# Reshaping a minibinder against a YpoC-like protein

## The starting design

We began with a helical minibinder of 84 residues, modelled with its second and fifth helices against a YpoC-like domain-containing protein from Bacillaceae.

The target sequence was: MSKYDVLKFCYDKLKLDEIKVWDVRLLEEGFPYDELGYGYEPWRNFASIQAELWREWAAIAELAEEKLANRQTKELKQDMQKGIILFLSILFWSNKKSVQLDNLLGEIQSLAHKPVNADERIGYILNRPNTYPAYMQLKSLMEEQKKMVAKLIALKKL

The starting binder was: GITRTIYEAFRDLPEDDQEDMLDFFRWASRVEAGYSERQADEAAEALRRGDLPRLAEFLGGFSEAFVQSFAQQLVFLRAMWAAA

This is the structural model for those sequences.
């Protein structure tokens, strides 16, 4: 089963008629706001929630780096899943778009505000997610997008 | 220099970590350095066998930032193994 199939299965199990409330914990296993497309729309309110998303990444990264320091690379699966979901949410929402999983790499390539080679780097991560280089790529992508978001906010474009 | 640092840190890794870093280096050779698939395979092989002159030539196709980051990743992994 591909990672896309797993994410789709998880969304199909969520019985979300309407999500009007922001709660970052709903991002742990999927893209519930983006799948429904109505209710609370984080892509229209990104500046108000972005600090919370960076704190969530810091928590994920702390756990992942602890596991790496203990040579528990095979234990990274859930951290990488949470981190990938979080990064894709940040990436698309900071471009004022909901997450687009169909043709994901093509959609990333078309985004105006993204890390260099973001589509290829995400492709690398998704193909080999439980490795030290995959974690380091995800960390770099997060840092680069954080700087991009800070610039966009300073320029009043978010 | 940096080429020797990269090889020596890589050499000291367990086989599984070596293969992960070779796979990453092959991918980066294509994406970051713009090398052909054949050139990326040769770059990875130069790292694997410790062909420092050839490795240095391939590293020249990358940005300084990439080369420093790659060296730091290898040194970090080696340091984690040494601490065990």
């Amino acid at each position: 089963m591909s990672k896309y199939d797993v994410l789709k299965f998880c969304y199909d199990k969520l019985k979300l008629d309407e999500i009007k409330v922001w709660d970052v914990r709903l991002l742990e296993e999927g893209f519930p706001y983006d799948e429904l497309g109505y209710g609370y729309e984080p892509w229209r309110n990104f500046a108000s929630i972005q600090a919370e998303l960076w704190r969530e990444w810091a928590a994920i990264a702390e756990l992942a780096e602890e596991k790496l320091a203990n040579r528990q690379t095979k234990e990274l699966k859930q951290d990488m899943q949470k981190g990938i979901i979080l990064f894709l949410s940040i990436l698309f929402w900071s471009n004022k778009k909901s997450v687009q999983l169909d043709n994901l790499l093509g959609e990333i390539q078309s985004l105006a505000h993204k890390p260099v080679n973001a589509d290829e780097r995400i492709g690398y991560i998704l193909n080999r997610p439980n490795t030290y280089p995959a974690y380091m790529q995800l960390k770099s992508l997060m840092e680069e997008q954080k700087k991009m978001v800070a610039k966009l906010i300073a320029l009043k474009k978010l | 220099g940096i080429t020797r640092t990269i090889y020596e840190a890589f050499r000291d890794l367990p086989e599984d970590d070596q293969e992960d870093m070779l796979d990453f280096f092959r991918w980066a050779s294509r994406v970051e350095a713009g090398y052909s698939e054949r050139q990326a395979d040769e770059a990875a092989e130069a790292l694997r066998r410790g062909d420092l002159p050839r490795l240095a030539e391939f590293l020249g196709g990358f940005s300084e930032a990439f080369v420093q980051s790659f060296a730091q990743q290898l040194v970090f992994l080696r340091a984690m193994w040494a601490a065990a």

Every structure and binding outcome here was computed, and nothing was measured.

On binder helix 2, Phe24 lay against the target's Tyr124, Pro133 and Gln137, and Trp27 against its Glu120, Arg121, Tyr124 and Gln137, while Asp23 formed a salt bridge with target Arg128. On helix 5, Gln73, Phe76 and Leu77 gathered around target Tyr132, and Met80 and Trp81 reached the loop carrying target Arg71. Each variant was built on the best design so far, the incumbent, and compared with it.

## D23E, E32D and L77V

Binder Asp23 held the salt bridge to target Arg128, Glu32 grazed target Asn117, and Leu77 rested on target Tyr132. With these replacements, the binder was predicted to bind far more loosely, and the starting design stayed. No reliable pose emerged, so there were no new contacts to read. The replacements kept each residue's character but changed its reach, which may have mattered, though none could be blamed individually.

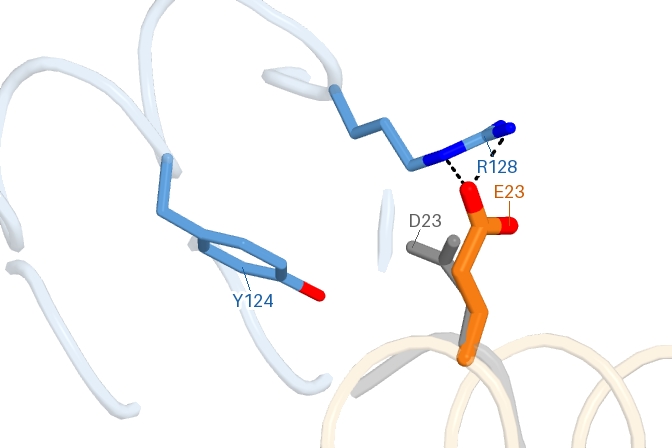
D23E is shown near target Tyr124 and Arg128, with the old side chain gray, the new one orange and target residues blue. Throughout, dashed lines are the polar contacts of just the one model drawn; the description keeps to bonds found in a majority of the models.

## F24S and Q73K

Binder Phe24 sat against target Tyr124, Pro133 and Gln137, and Gln73 against target Tyr132 and Met136. Together, the replacements gave a much lower predicted affinity and were dropped. The model could not place the binder with confidence. Serine offers little of a phenyl ring's surface, and lysine brings charge beside nonpolar groups, so either could have been costly.

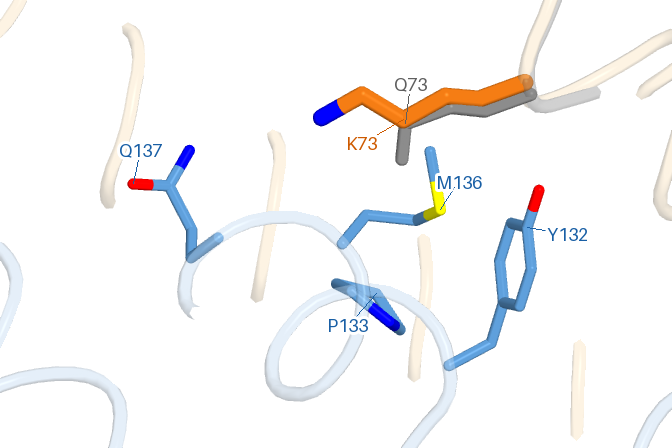
Q73K is shown near target Tyr132, Pro133, Met136 and Gln137, with the variant laid onto the earlier design's pose.

## D20E and Q73H

On helix 2, binder Asp20 touched target Thr131, while on helix 5, Gln73 met target Tyr132 and Met136. The predicted affinity fell sharply, leaving the incumbent in place. The pose was again uncertain. A longer acid or a stiffer ring might have fitted poorly, but this pair could not tell us which.

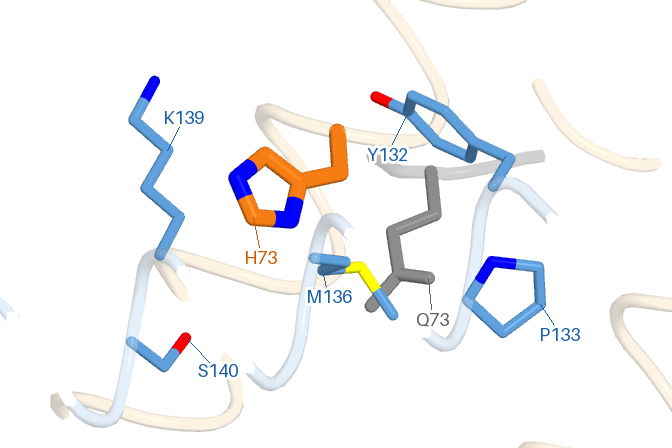
Q73H is shown with target Tyr132, Pro133, Met136, Lys139 and Ser140.

## Q73Y

Here only binder Gln73, the neighbor of target Tyr132 and Met136, was replaced. The model suggested that Q73Y left affinity far lower than before, and glutamine was kept. There was no trustworthy pose, but this time the loss belonged to one position. Aromatic and methionine partners often welcome a ring, yet this spot apparently preferred a slender, flexible amide.

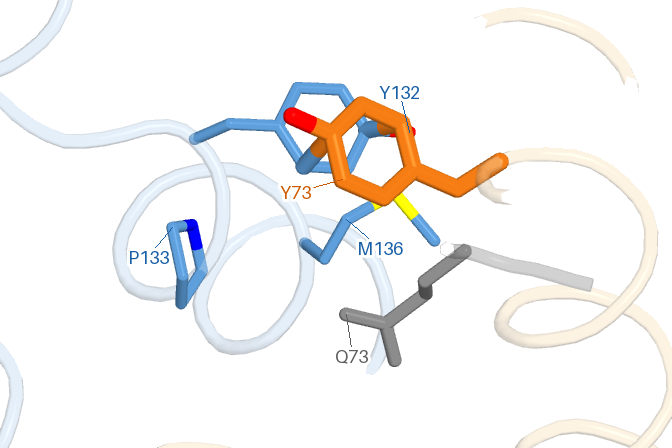
Q73Y is shown beside target Tyr132, Pro133 and Met136.

## Q73W

Tryptophan then took the place of binder Gln73 against the same target Tyr132 and Met136. This variant was expected to bind more loosely and was set aside. It too lacked a dependable pose. The loss was smaller than with tyrosine, so bulk alone was an unlikely explanation; glutamine's particular shape and hydrogen bonding may have counted.

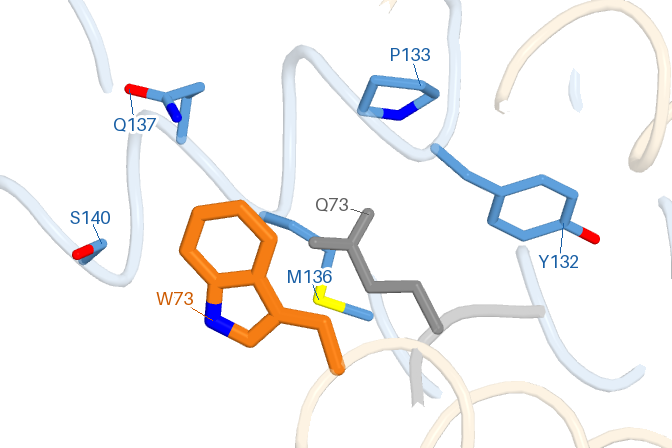
Q73W is shown among target Tyr132, Pro133, Met136, Gln137 and Ser140.

## D20S and D23W

These replacements removed two acids from binder helix 2: Asp20, beside target Thr131, and Asp23, paired with target Arg128. Predicted affinity was badly compromised, and the incumbent held. No convincing pose was found. Tryptophan can stack on arginine but cannot balance its charge, so losing the salt bridge was a plausible cause, though D20S was not tested apart.

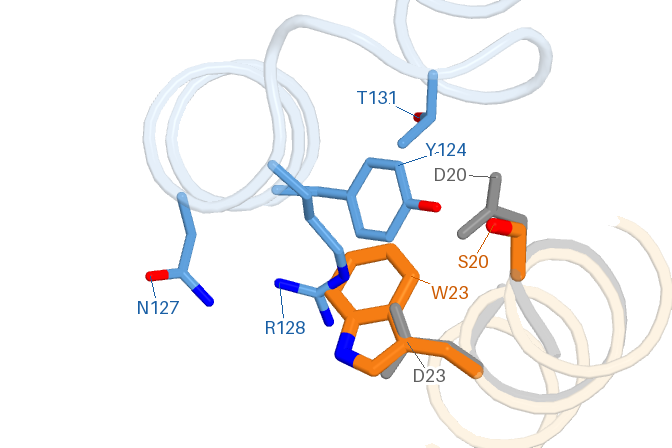
D23W and D20S are shown near target Tyr124, Asn127, Arg128 and Thr131, with the variant laid onto the earlier design's pose.

## D23E and A84I

Binder Asp23, the partner of target Arg128, was lengthened, and the terminal Ala84, which only brushed target Arg71, became isoleucine. Computed affinity went down, so neither replacement was retained. The placement was too uncertain to explain why. Glutamate preserved the charge, leaving its extra length or isoleucine's branched bulk as possible causes.

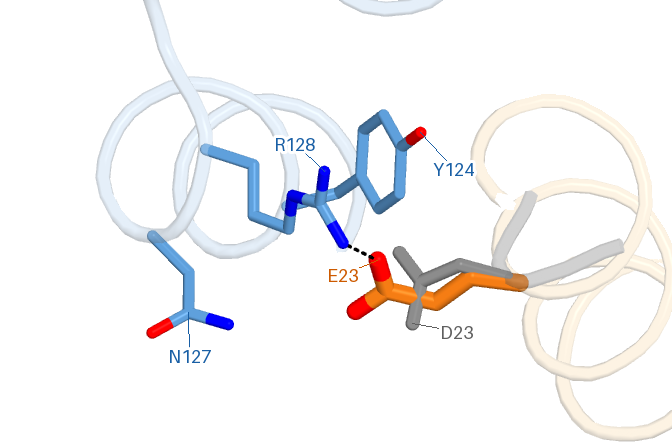
D23E is shown with target Tyr124, Asn127 and Arg128.

## E32Y and A84S

Both old residues made only glancing contact, binder Glu32 with target Asn117 and binder Ala84 with target Arg71. The model suggested that this pair left affinity far higher than before, and the variant became the incumbent.

Tyr32 now hydrogen-bonded to target Arg121 and Gln137, and Ser84 settled against target Arg71, although binder Met80 lost its backbone hydrogen bond to that arginine. Tyrosine's long reach probably carried a hydroxyl to partners that glutamate had missed, while serine offered a small polar group beside the loop. The credit had to stay with the pair.

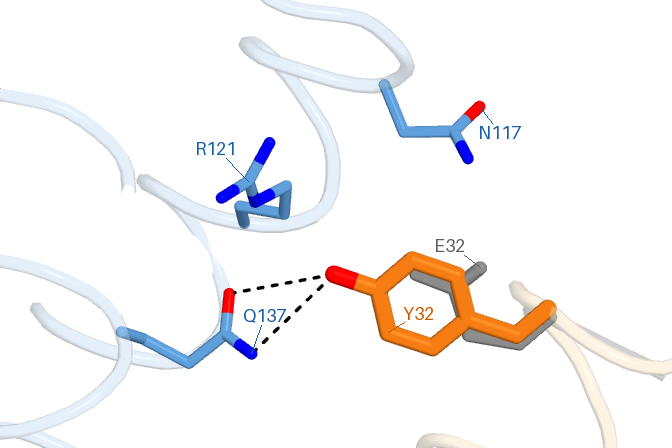
E32Y is shown with target Asn117, Arg121 and Gln137.

## F24Y, Y32H and L77D

In the new incumbent, binder Phe24 lay on target Tyr124, Pro133 and Gln137, Tyr32 bonded to target Arg121 and Gln137, and Leu77 leaned on target Tyr132. Once these three were replaced, the binder was predicted to bind more loosely, and we kept the incumbent.

Tyr24 preserved the packing and added a hydrogen bond to target Gln137, while His32 switched to bonding with target Asn117. Asp77 still met target Tyr132, but binder Gln73 no longer did. Binder Pro14 and Asp20 picked up target Arg71 and Pro133, respectively. Those gains were perhaps outweighed by losing Tyr32's bonds or by pressing an acid against an aromatic ring.

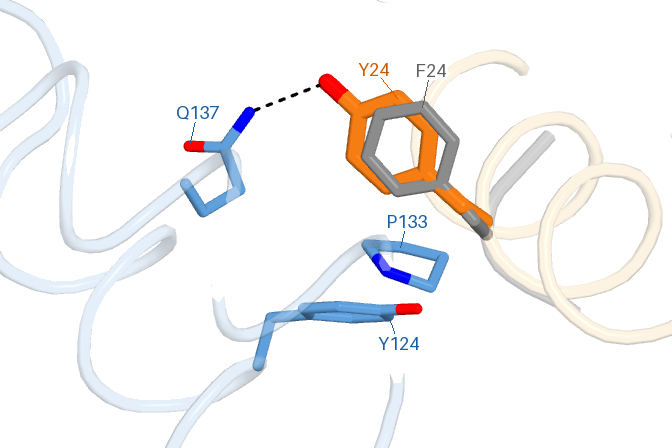
F24Y is shown against target Tyr124, Pro133 and Gln137.

## R11K, M21N and W81Y

Binder Arg11, on helix 1, had no lasting target contact; Met21 rested on target Pro133, and Trp81 on target Arg71. These replacements improved the predicted affinity, and all three were carried forward.

Lys11 remained uninvolved, Asn21 only skimmed target Pro133, and Tyr81 kept a ring against target Arg71. Elsewhere, binder Asp20 reached target Pro133, Met80 reached target Tyr132, and Gln73 gained a backbone hydrogen bond with that tyrosine, while binder Tyr32 lost its bond to target Gln137. Smaller side chains may have let the helices seat differently, but no replacement was isolated.

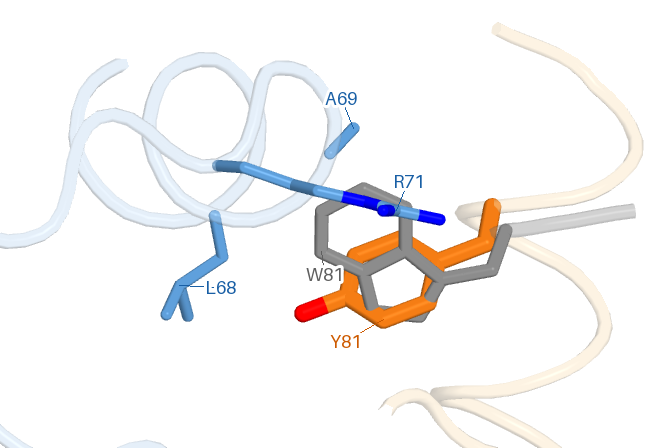
W81Y is shown near target Leu68, Ala69 and Arg71, with the old binder laid onto the new pose.

## F24Y, S69Q and M80L

Binder Phe24 still occupied its patch of target Tyr124, Pro133 and Gln137. On helix 5, binder Ser69 made no consistent contact, while Met80 spanned target Leu68, Ala69 and Tyr132. Predicted affinity declined, and the incumbent stayed.

Tyr24 packed as before, this time without a hydrogen bond, and Gln69 found no steady partner. Leu80 kept target Leu68 and Ala69 but lost Tyr132, while binder Tyr32 regained its bond to target Gln137. Leucine's shorter, branched shape may have hurt, although F24Y was also suspect, having now appeared in two variants predicted to be weaker.

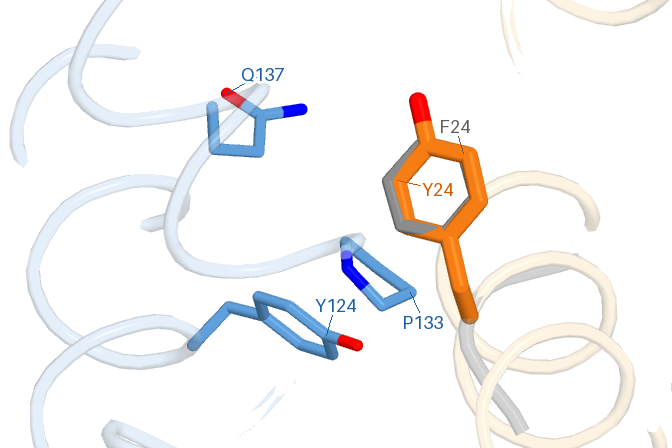
F24Y is shown with target Tyr124, Pro133 and Gln137.

## D20E and F76I

Binder Asp20 by now touched target Thr131 and Pro133, whereas Phe76 made only marginal contact with target Tyr132. The model put affinity lower than before, and both replacements were discarded. Glu20 and Ile76 had the same partners as their predecessors, so the contacts did not explain the loss. Isoleucine's branching near the backbone can be awkward in a helix, but that was only a possibility.

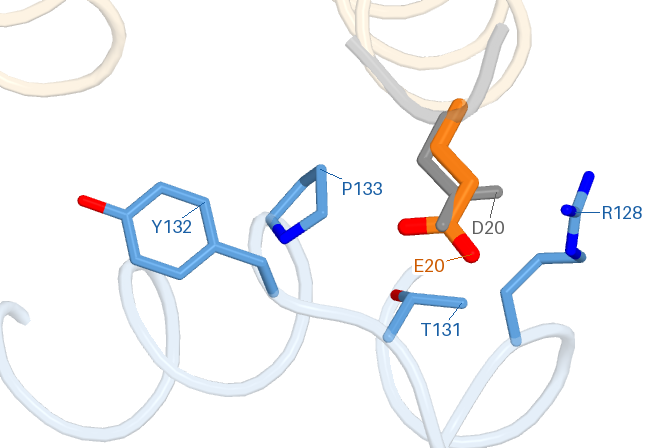
D20E is shown near target Arg128, Thr131, Tyr132 and Pro133.

## F76K

Binder Phe76, still at the fringe of target Tyr132, was replaced on its own. With lysine there, the binder was predicted to bind more tightly, and this became the incumbent.

Lys76 formed a salt bridge with target Glu65 and packed against target Met136, despite lying near the like charge of target Lys139. Binder Met80 traded target Tyr132 for Glu65. A flexible chain with a polar tip seemed to suit this mixed surface better than a nonpolar ring.

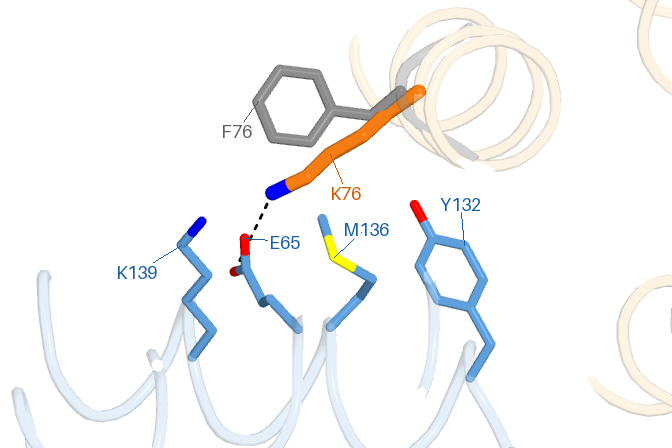
F76K is shown among target Glu65, Tyr132, Met136 and Lys139.

## D20H, N21S and D23E

On binder helix 2, Asp20 contacted target Thr131 and Pro133, Asn21 grazed target Tyr132 and Pro133, and Asp23 paired with target Arg128. The combination severely compromised predicted affinity and was rejected.

Yet His20 kept both partners, Ser21 still brushed target Pro133, and Glu23 retained the salt bridge. Binder Lys76 did lose target Met136, but such modest changes hardly accounted for so large a drop. Even an intact salt bridge was no guarantee of a favorable prediction.

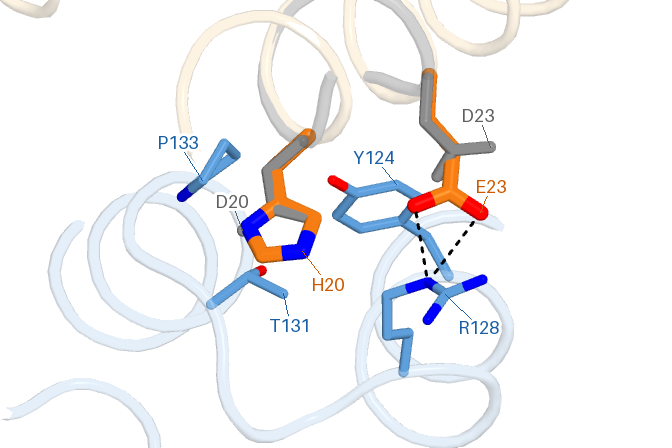
D20H and D23E are shown with target Tyr124, Arg128, Thr131 and Pro133.

## K76Q

This replacement neutralized binder Lys76, which bridged to target Glu65, lay on target Met136 and sat near target Lys139. Predicted affinity was essentially flat, so the incumbent kept its lysine.

Gln76 only lightly touched target Tyr132 and Met136, and binder Met80 lost target Leu68. The salt bridge therefore looked dispensable. Relief from repulsion by target Lys139 may have offset its loss, or the earlier gain may have come mainly from exchanging phenylalanine for a flexible polar residue.

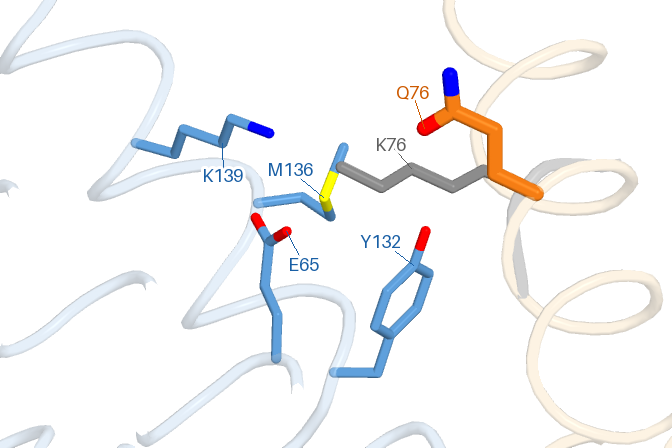
K76Q is shown among target Glu65, Tyr132, Met136 and Lys139.

## The resulting design

The best design carried R11K, M21N, E32Y, F76K, W81Y and A84S. It had a confidently modelled interface and was predicted to bind far better than the start.

Its sequence was: GITRTIYEAFKDLPEDDQEDNLDFFRWASRVYAGYSERQADEAAEALRRGDLPRLAEFLGGFSEAFVQSFAQQLVKLRAMYAAS

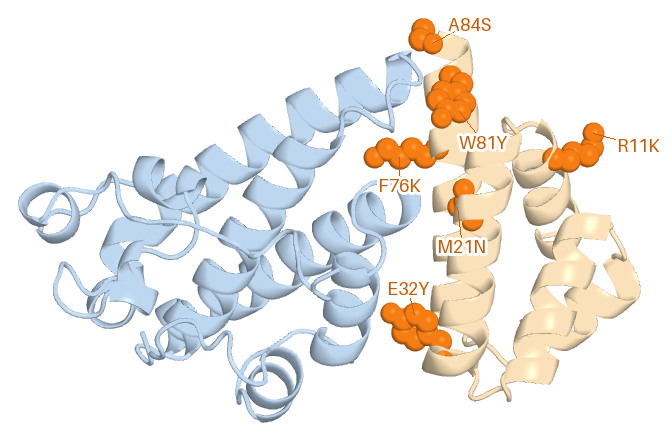
The whole final complex is shown with the target pale blue, the binder pale orange and side chains differing from the start as orange spheres.

## What this target wanted from a binder

On binder helix 2, the predictions favored Phe24 against target Tyr124, Pro133 and Gln137, and an acid at 23 facing target Arg128. Aspartate was the safer choice at both 20 and 23, though neither was changed alone. Binder Trp27 and Val31 contributed packing around target Glu120 but were never varied. Tyr32 arrived with the largest gain, yet its hydrogen bonds were not listed in the final interface, leaving its lasting role uncertain.

On helix 5, they favored glutamine at 73 and leucine at 77 against target Tyr132, a long polar side chain at 76, and flexible methionine at 80 across target Glu65, Leu68 and Ala69. An aromatic residue at 81 lay on target Arg71, and a small serine at 84 finally hydrogen-bonded to the backbone of target Ala69.

The clearest thing to avoid was a large aromatic ring at binder position 73. With less certainty, since they came in combinations, the predictions also discouraged serine or tyrosine at 24, valine or aspartate at 77, and even conservative changes to the aspartates on helix 2.